# Substitutions in a minibinder against glutathione-specific gamma-glutamylcyclotransferase

The target is glutathione-specific gamma-glutamylcyclotransferase from Hyphomicrobiales.

Target sequence: MRQHNEDSAAGSPPEKSGSYWVFGYGSLMWDPRVPVQKMLAGTVQGWHRRFSMVKTTTWGSPEKPGLAAGLHPGGFTTGFGIKIAAKDWAEAEAALDYRERHYLRRWVTLHGQDGRLYRALTYIAHPNSGAFLPDLSLEETRRRYLTGEGTLGSTRFYIEETARQLASKGYGRTDAHALLARLAGPR

Starting minibinder: MSIDSPEYKLWAEDYLNLAAEVVEKYEKGEEISDDEVKDLKIAVKFAKNNGDKKLAKKLAEVYEKVKKQ

Backbone model:
Amino acid sequence: MRQHNEDSAAGSPPEKSGSYWVFGYGSLMWDPRVPVQKMLAGTVQGWHRRFSMVKTTTWGSPEKPGLAAGLHPGGFTTGFGIKIAAKDWAEAEAALDYRERHYLRRWVTLHGQDGRLYRALTYIAHPNSGAFLPDLSLEETRRRYLTGEGTLGSTRFYIEETARQLASKGYGRTDAHALLARLAGPR
Amino acid sequence: MSIDSPEYKLWAEDYLNLAAEVVEKYEKGEEISDDEVKDLKIAVKFAKNNGDKKLAKKLAEVYEKVKKQ
């Protein structure tokens, strides 16, 4: 018996269609800067979010380095499916690829809150990038949370907004919320 | 990242599984996407880090063939 859509083409894009999906799990959720046809909250299995990507321009600076989210293998992640019309896809894909050039492209299966499955492009952490900090301690994470500042805002805003966006769609107890609780706690 | 860590093993498993699929597609004469070529390149590094010189050499040879298409 054929399996339904999960076993197709790890890494392969979907067949050409009337629209394409991008999975955002950080700033793409509130600031996609591409033409959006629809947003749909959901879950991706097999990848979990960590704030493990160093930022030195947007959400941090060389003097006050920050962090952004990246996907790591294992577990699951909640985030937003961002639907883009086929007519806009070539330009949107190019813009997203440039924006996320320090990440790796991956096609994943999005389990939407509408109960449907979508093939979505996402940008996972790059294990060989100099920006990849997989072993950051809680104390080092707290320091960057408290001090990271860049052209788009603070690392604090970034992490808090990630949690707020997820909560607005009913996901109020995520990894982002757990991290914020630990960062606000004693030392 | 330590090669003995649980996370390293998950990264390695993910990329080596992707690479096996890419090699199979290549051997069948199927088209290899730009994303698959990039994944294969990364998988070569994981094979080297695992100390599997034979696998690393095989993956690197396929990578050289497909990156020129």
């Amino acid at each position: 018996m054929r399996q339904h859509n999960e076993d197709s083409a790890a890494g392969s894009p979907p067949e050409k269609s009337g629209s394409y999906w991008v999975f955002g799990y950080g700033s793409l959720m509130w600031d996609p800067r591409v033409p959006v046809q629809k947003m749909l909250a959901g879950t991706v299995q097999g990848w979990h979010r960590r704030f493990s990507m160093v930022k030195t321009t947007t959400w941090g600076s060389p003097e006050k380095p920050g962090l952004a989210a990246g996907l790591h293998p294992g577990g699951f992640t909640t985030g937003f499916g961002i639907k883009i019309a086929a007519k806009d896809w070539a330009e949107a894909e190019a813009a997203l690829d440039y924006r996320e050039r320090h990440y790796l492209r991956r096609w994943v299966t999005l389990h939407g809150q509408d109960g449907r499955l979508y093939r979505a492009l996402t940008y996972i952490a790059h294990p060989n990038s100099g920006a990849f900090l997989p072993d950051l301690s809680l104390e080092e994470t707290r320091r960057r949370y408290l001090t990271g500042e860049g052209t788009l805002g603070s690392t604090r805003f970034y992490i808090e907004e990630t949690a707020r966006q997820l909560a607005s769609k009913g996901y109020g107890r995520t990894d982002a919320h757990a991290l914020l609780a630990r960062l606000a706690g004693p030392r | 990242m330590s090669i003995d860590s649980p996370e390293y093993k998950l990264w390695a498993e993910d990329y080596l599984n992707l690479a096996a699929e890419v090699v199979e597609k290549y051997e069948k004469g199927e088209e290899i996407s730009d994303d698959e070529v990039k994944d294969l390149k990364i998988a070569v590094k994981f094979a080297k880090n695992n100390g599997d010189k034979k696998l690393a050499k095989k993956l690197a040879e396929v990578y050289e063939k497909v990156k020129k298409q």

All structures and binding effects described here were computed, not measured.

## Trial 1: L10A+W11I+D14I

L10A+W11I+D14I gave a large predicted loss. On the binder's first helix, L10 had touched target P73, W11 had nestled among target residues including W47, H72, P127 and F132, and D14 had formed a salt bridge with target R106. The variant had no reliable bound position, and the blame cannot be assigned to one substitution.

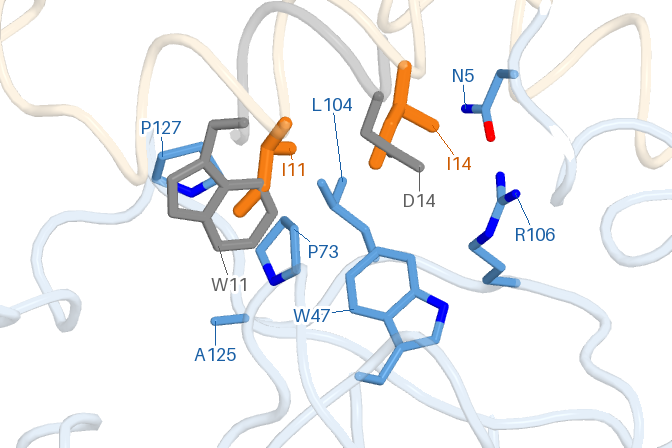
W11I and D14I near target W47, P73, R106 and P127, with old side chains gray, new ones orange and target residues blue. Dashes in these pictures mark polar contacts in a single prediction; the discussion ignores those that don't recur across predictions.

## Trial 2: Y15F

Y15F is expected to help. The first-helix tyrosine had hydrogen-bonded to target R106, whereas phenylalanine settled against target L104 and P127, and binder D39 gained a salt bridge to R106. Removing the hydroxyl may have let the ring favor nonpolar neighbors while freeing the arginine for a charged partner. This variant became the parent.

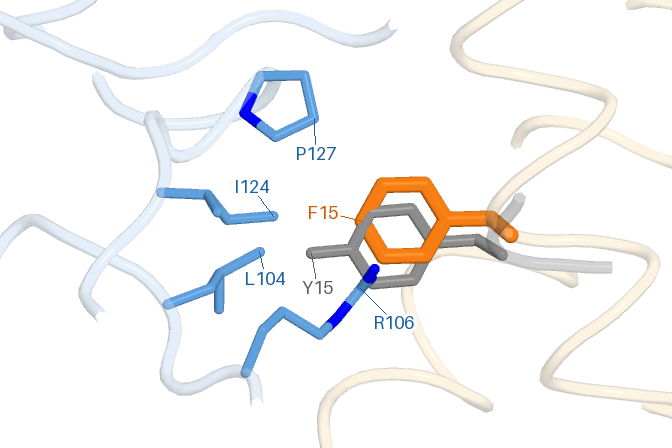
Y15F beside target L104, R106, I124 and P127.

## Trial 3: W11F

The modelled interaction got weaker with W11F. Phenylalanine kept tryptophan's contacts with target H72, P73, P127 and F132 but no longer reached W47 or A125. Although binder E7 picked up target P134, the smaller ring probably covered this broad patch less well. W11 stayed.

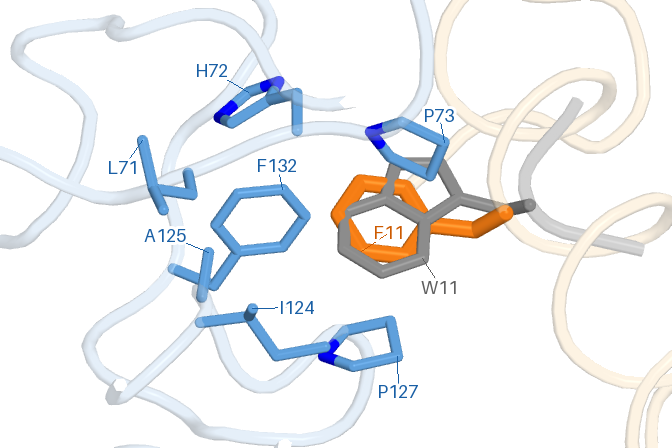
W11F among target H72, P73, A125, P127 and F132.

## Trial 4: E7M+D35I+E36N

E7M+D35I+E36N is expected to hurt badly. Binder E7 had paired with target R50 and hydrogen-bonded to H72. On the second helix, D35 had paired with target R105, while E36 only grazed target A10. No dependable complex emerged. Lost charge pairing is a plausible cause, though the substitutions were not separated.

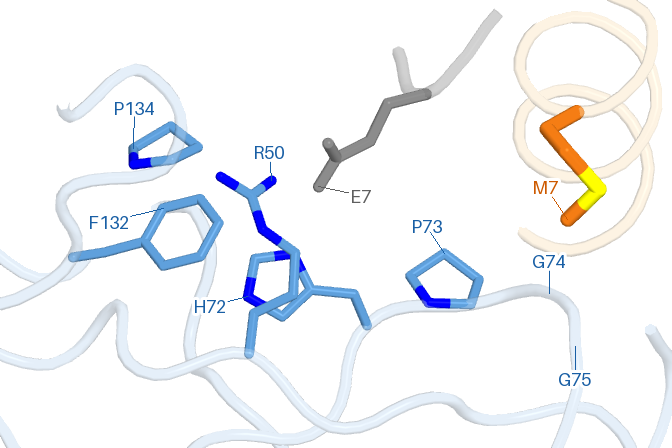
E7M, overlaid on the parent's pose, near target R50, H72 and P134.

## Trial 5: I42V

I42V brought a predicted gain. On the second helix, isoleucine had rested against target L104 and H126, while valine touched target N128 instead. The shorter branched side chain may let the helix sit more comfortably by this loop, though the contacts alone do not explain the gain. V42 joined F15 in the parent.

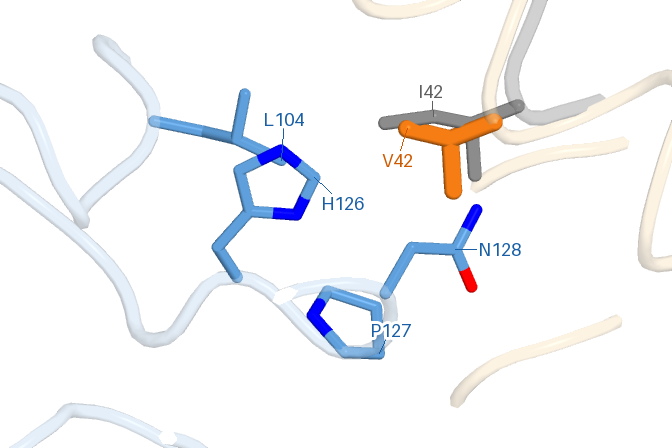
I42V beside target L104, H126, P127 and N128.

## Trial 6: D39T

A large predicted loss followed D39T. The second-helix aspartate had formed a salt bridge with target R106, and with threonine the binder could not be placed with confidence. A short, neutral side chain presumably cannot replace that charge pair.

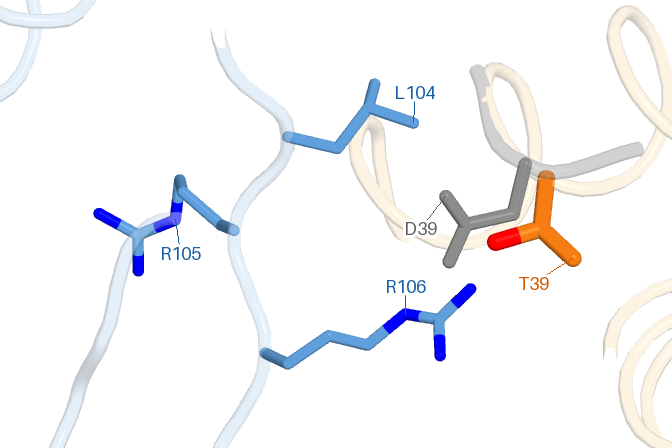
D39T, overlaid on the parent's pose, near target L104, R105 and R106.

## Trial 7: F15L

F15L made the modelled interaction much weaker. Phenylalanine had lain against target L104, R106 and P127, but the leucine variant found no convincing pose. Hydrophobicity alone seems insufficient here, perhaps because a flat ring is needed to span those residues.

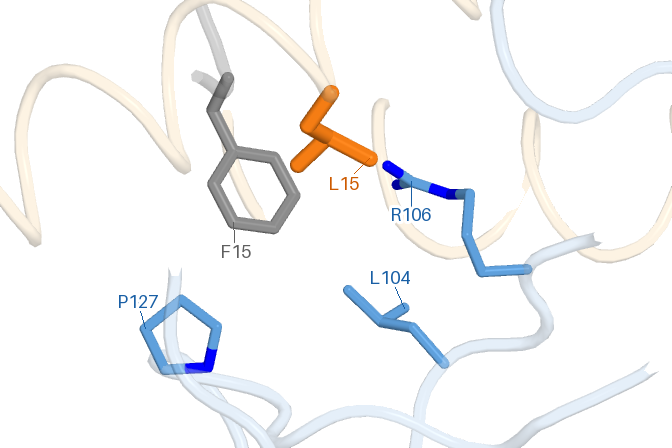
F15L near target L104, R106 and P127.

## Trial 8: D14W

D14W left predicted binding about the same. Aspartate had touched target W47 and paired with R106; tryptophan gave up the salt bridge and leaned on W47, P73 and R106. Elsewhere, binder W11 gained target I124, among other new contacts, while binder L10 lost P73 and F15 lost L104. These changes may have cancelled out, and the parent kept D14.

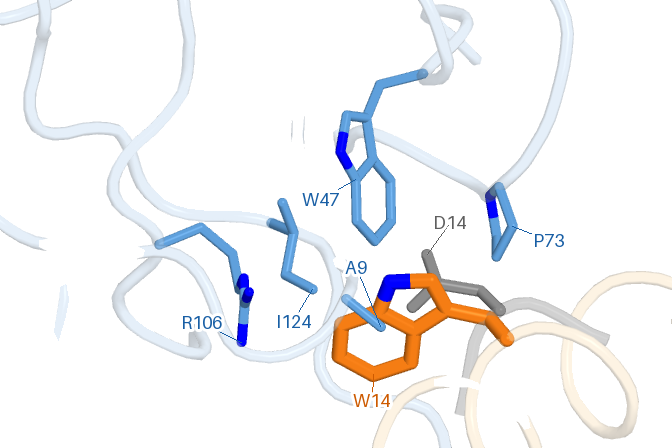
D14W near target W47, P73 and R106, with the parent laid onto the new pose.

## Trial 9: D39W

D39W is expected to hurt severely. It removed the salt bridge to target R106 and left the binding arrangement uncertain. As with threonine, the missing negative charge is the likeliest explanation, and extra bulk did not compensate.

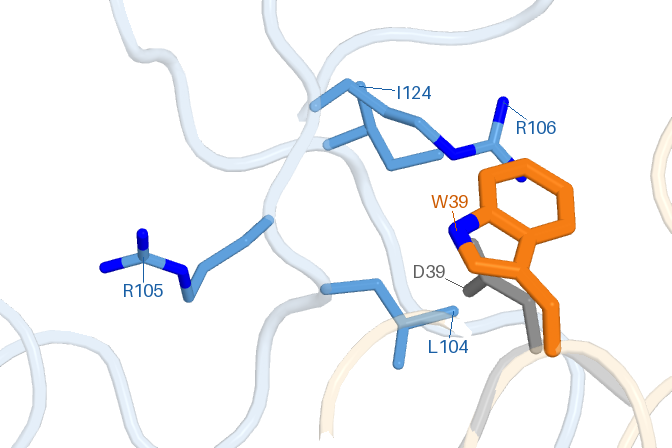
D39W, overlaid on the parent's pose, near target L104, R105, R106 and I124.

## Trial 10: M1R

With M1R, the modelled interaction weakened sharply. The binder's N-terminal methionine had lain against target P134, with a backbone hydrogen bond to target D135. Arginine traded these for a salt bridge to D135. An exposed charge pair may be worth less than the nonpolar packing it replaced.

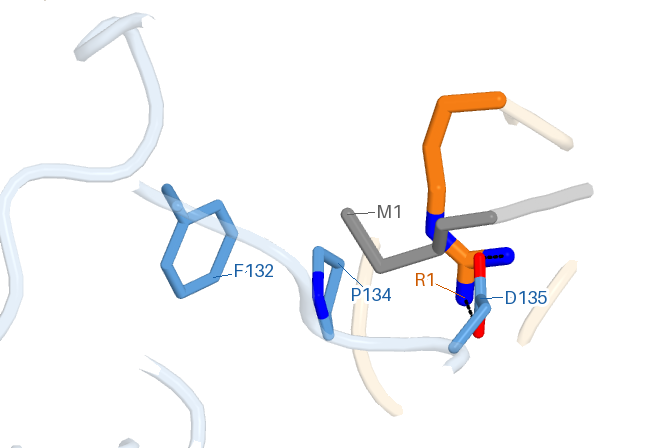
M1R beside target F132, P134 and D135.

## Trial 11: L10Q

L10Q produced a large predicted loss. Leucine had covered target P73, and glutamine left the binder without a trustworthy pose. A polar amide is probably a poor partner for the proline ring. The earlier variant containing L10A also fits a need for substantial nonpolar contact here.

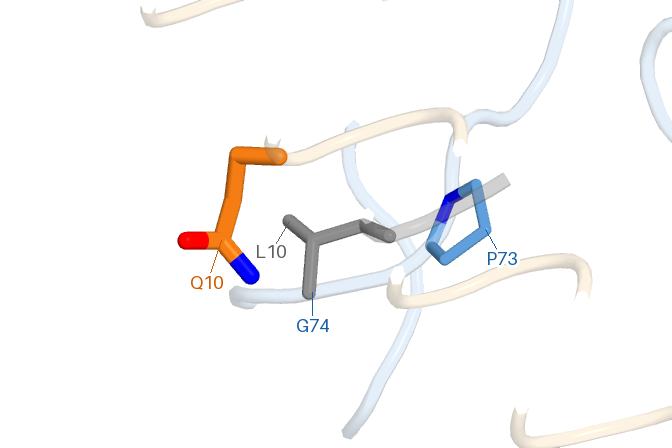
L10Q near target P73 and G74.

## Trial 12: F15M

F15M is expected to hurt considerably. Where phenylalanine had contacted target L104, R106 and P127, methionine merely brushed R106. The binder shifted, bringing its Y8 against target P127 and N128, and binder D39 lost its salt bridge. Together with the leucine result, this suggests that the ring helps hold the binder in place.

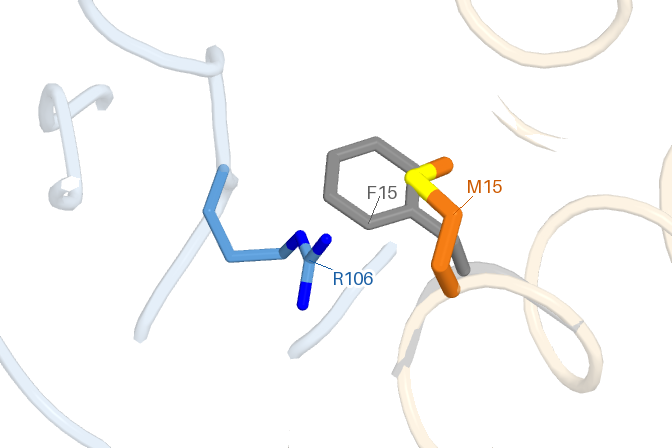
F15M near target R106, with the parent laid onto the new pose.

## Trial 13: V42F

The modelled interaction became far weaker with V42F. Phenylalanine kept valine's contact with target N128 and added H126, but binder F46, a helical turn away, lost target P127. The bulk may have propped the helix away from the loop, consistent with valine also outperforming isoleucine.

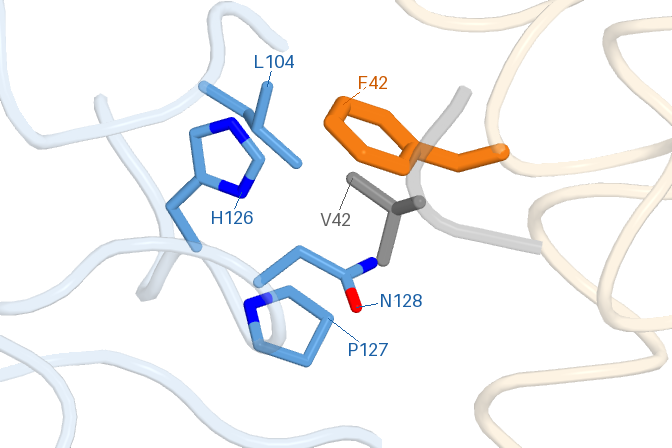
V42F beside target H126, P127 and N128.

## Trial 14: D39L

D39L led to a large predicted loss. The salt bridge to target R106 vanished and the binder adopted a different pose, with leucine against target A94 and Y98. Leucine is close to aspartate in shape, so this points again to charge as the likely requirement.

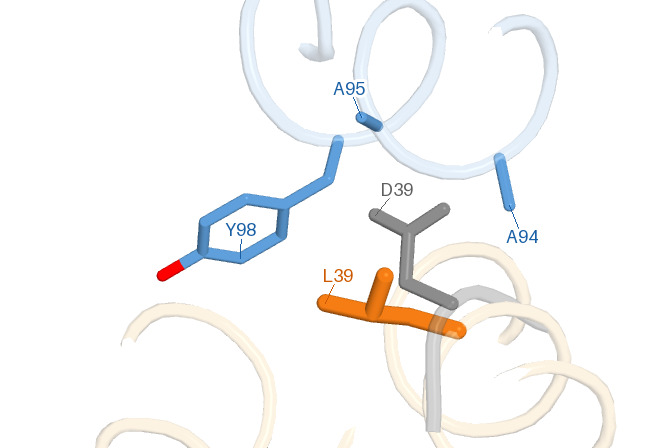
D39L near target A94, A95 and Y98, with the parent laid onto the new pose.

## Trial 15: E7K+D14Y+L18V

E7K+D14Y+L18V strengthened the modelled interaction. Binder K7 gave up glutamate's bonds to target R50 and H72 and hydrogen-bonded to the backbone of target P134, despite sitting near the like charge of R50. Binder Y14 kept target W47, added P73 and replaced the R106 salt bridge with a hydrogen bond. Binder V18 met target A9, where leucine had only skimmed R106.

Binder M1 also gained packing against target P127 and F132 and moved its backbone hydrogen bond from D135 to P127, while binder W11 lost target W47. Tyrosine may suit its site by combining a ring with a polar tip, but no substitution can be credited alone. All three entered the parent.

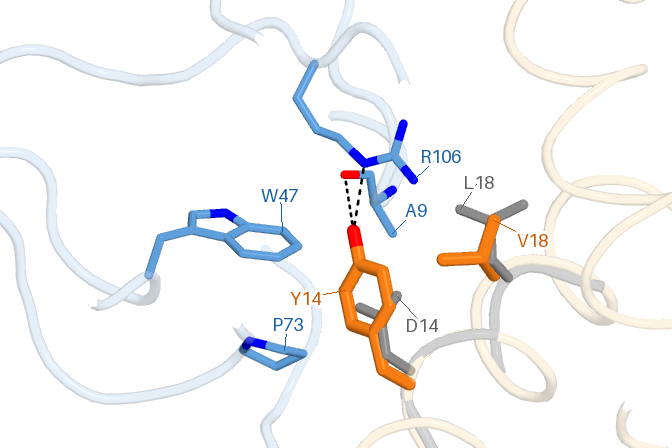
D14Y and L18V near target A9, W47, P73 and R106.

## Trial 16: S5V

S5V caused a large predicted loss. Serine, in the binder's N-terminal loop, had hydrogen-bonded to target D135, while valine made no lasting target contact. The pose shifted, and although binder W11 and V42 gained contacts, binder M1 came away from target P127 and F132. The hydroxyl probably helped tether this loop, so S5 stayed.

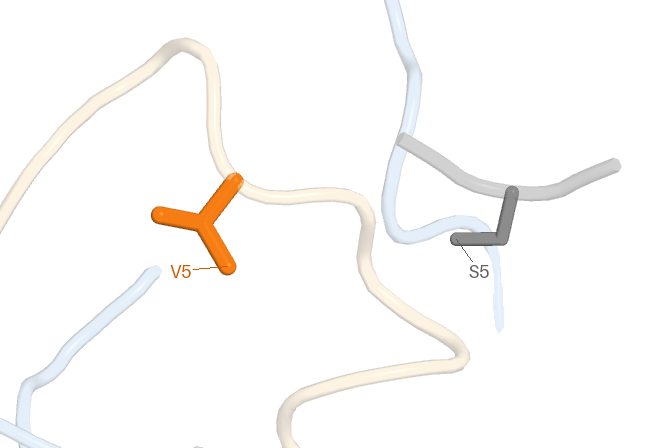
S5V with the parent laid onto the new pose and no target residue close enough to draw.

## The best design and what the predictions favor

The best design carried E7K+D14Y+Y15F+L18V+I42V. It had a confidently modelled interface and a large predicted gain over the start.

Final minibinder: MSIDSPKYKLWAEYFLNVAAEVVEKYEKGEEISDDEVKDLKVAVKFAKNNGDKKLAKKLAEVYEKVKKQ

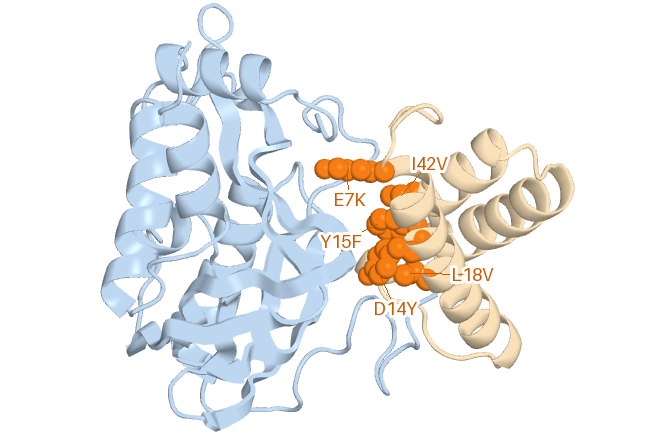
The final complex, with the target pale blue, the binder pale orange and side chains that differ from the start as orange spheres.

The predictions favor a nonpolar, largely aromatic face on the binder's first helix: leucine at 10 against target P73, tryptophan at 11 across target H72, P73, A125, P127 and F132, and phenylalanine at 15 against target L104 and P127. Binder position 14 tolerated a large ring, although Y14, K7 and V18 are supported only as a set.

On the second helix, they favor aspartate at 39 opposite target R106 and a small valine at 42, with F46 resting on target P127. Binder D35 paired with target R105 but was never changed alone. In the binder's N-terminal loop, they favor methionine at 1 for packing and serine at 5 for its bond to target D135.

The changes to avoid, by these predictions, are neutral replacements for binder D39, aliphatic side chains at 15, a smaller ring at 11, bulk at 42, a polar amide at 10, arginine at 1 and loss of the hydroxyl at 5.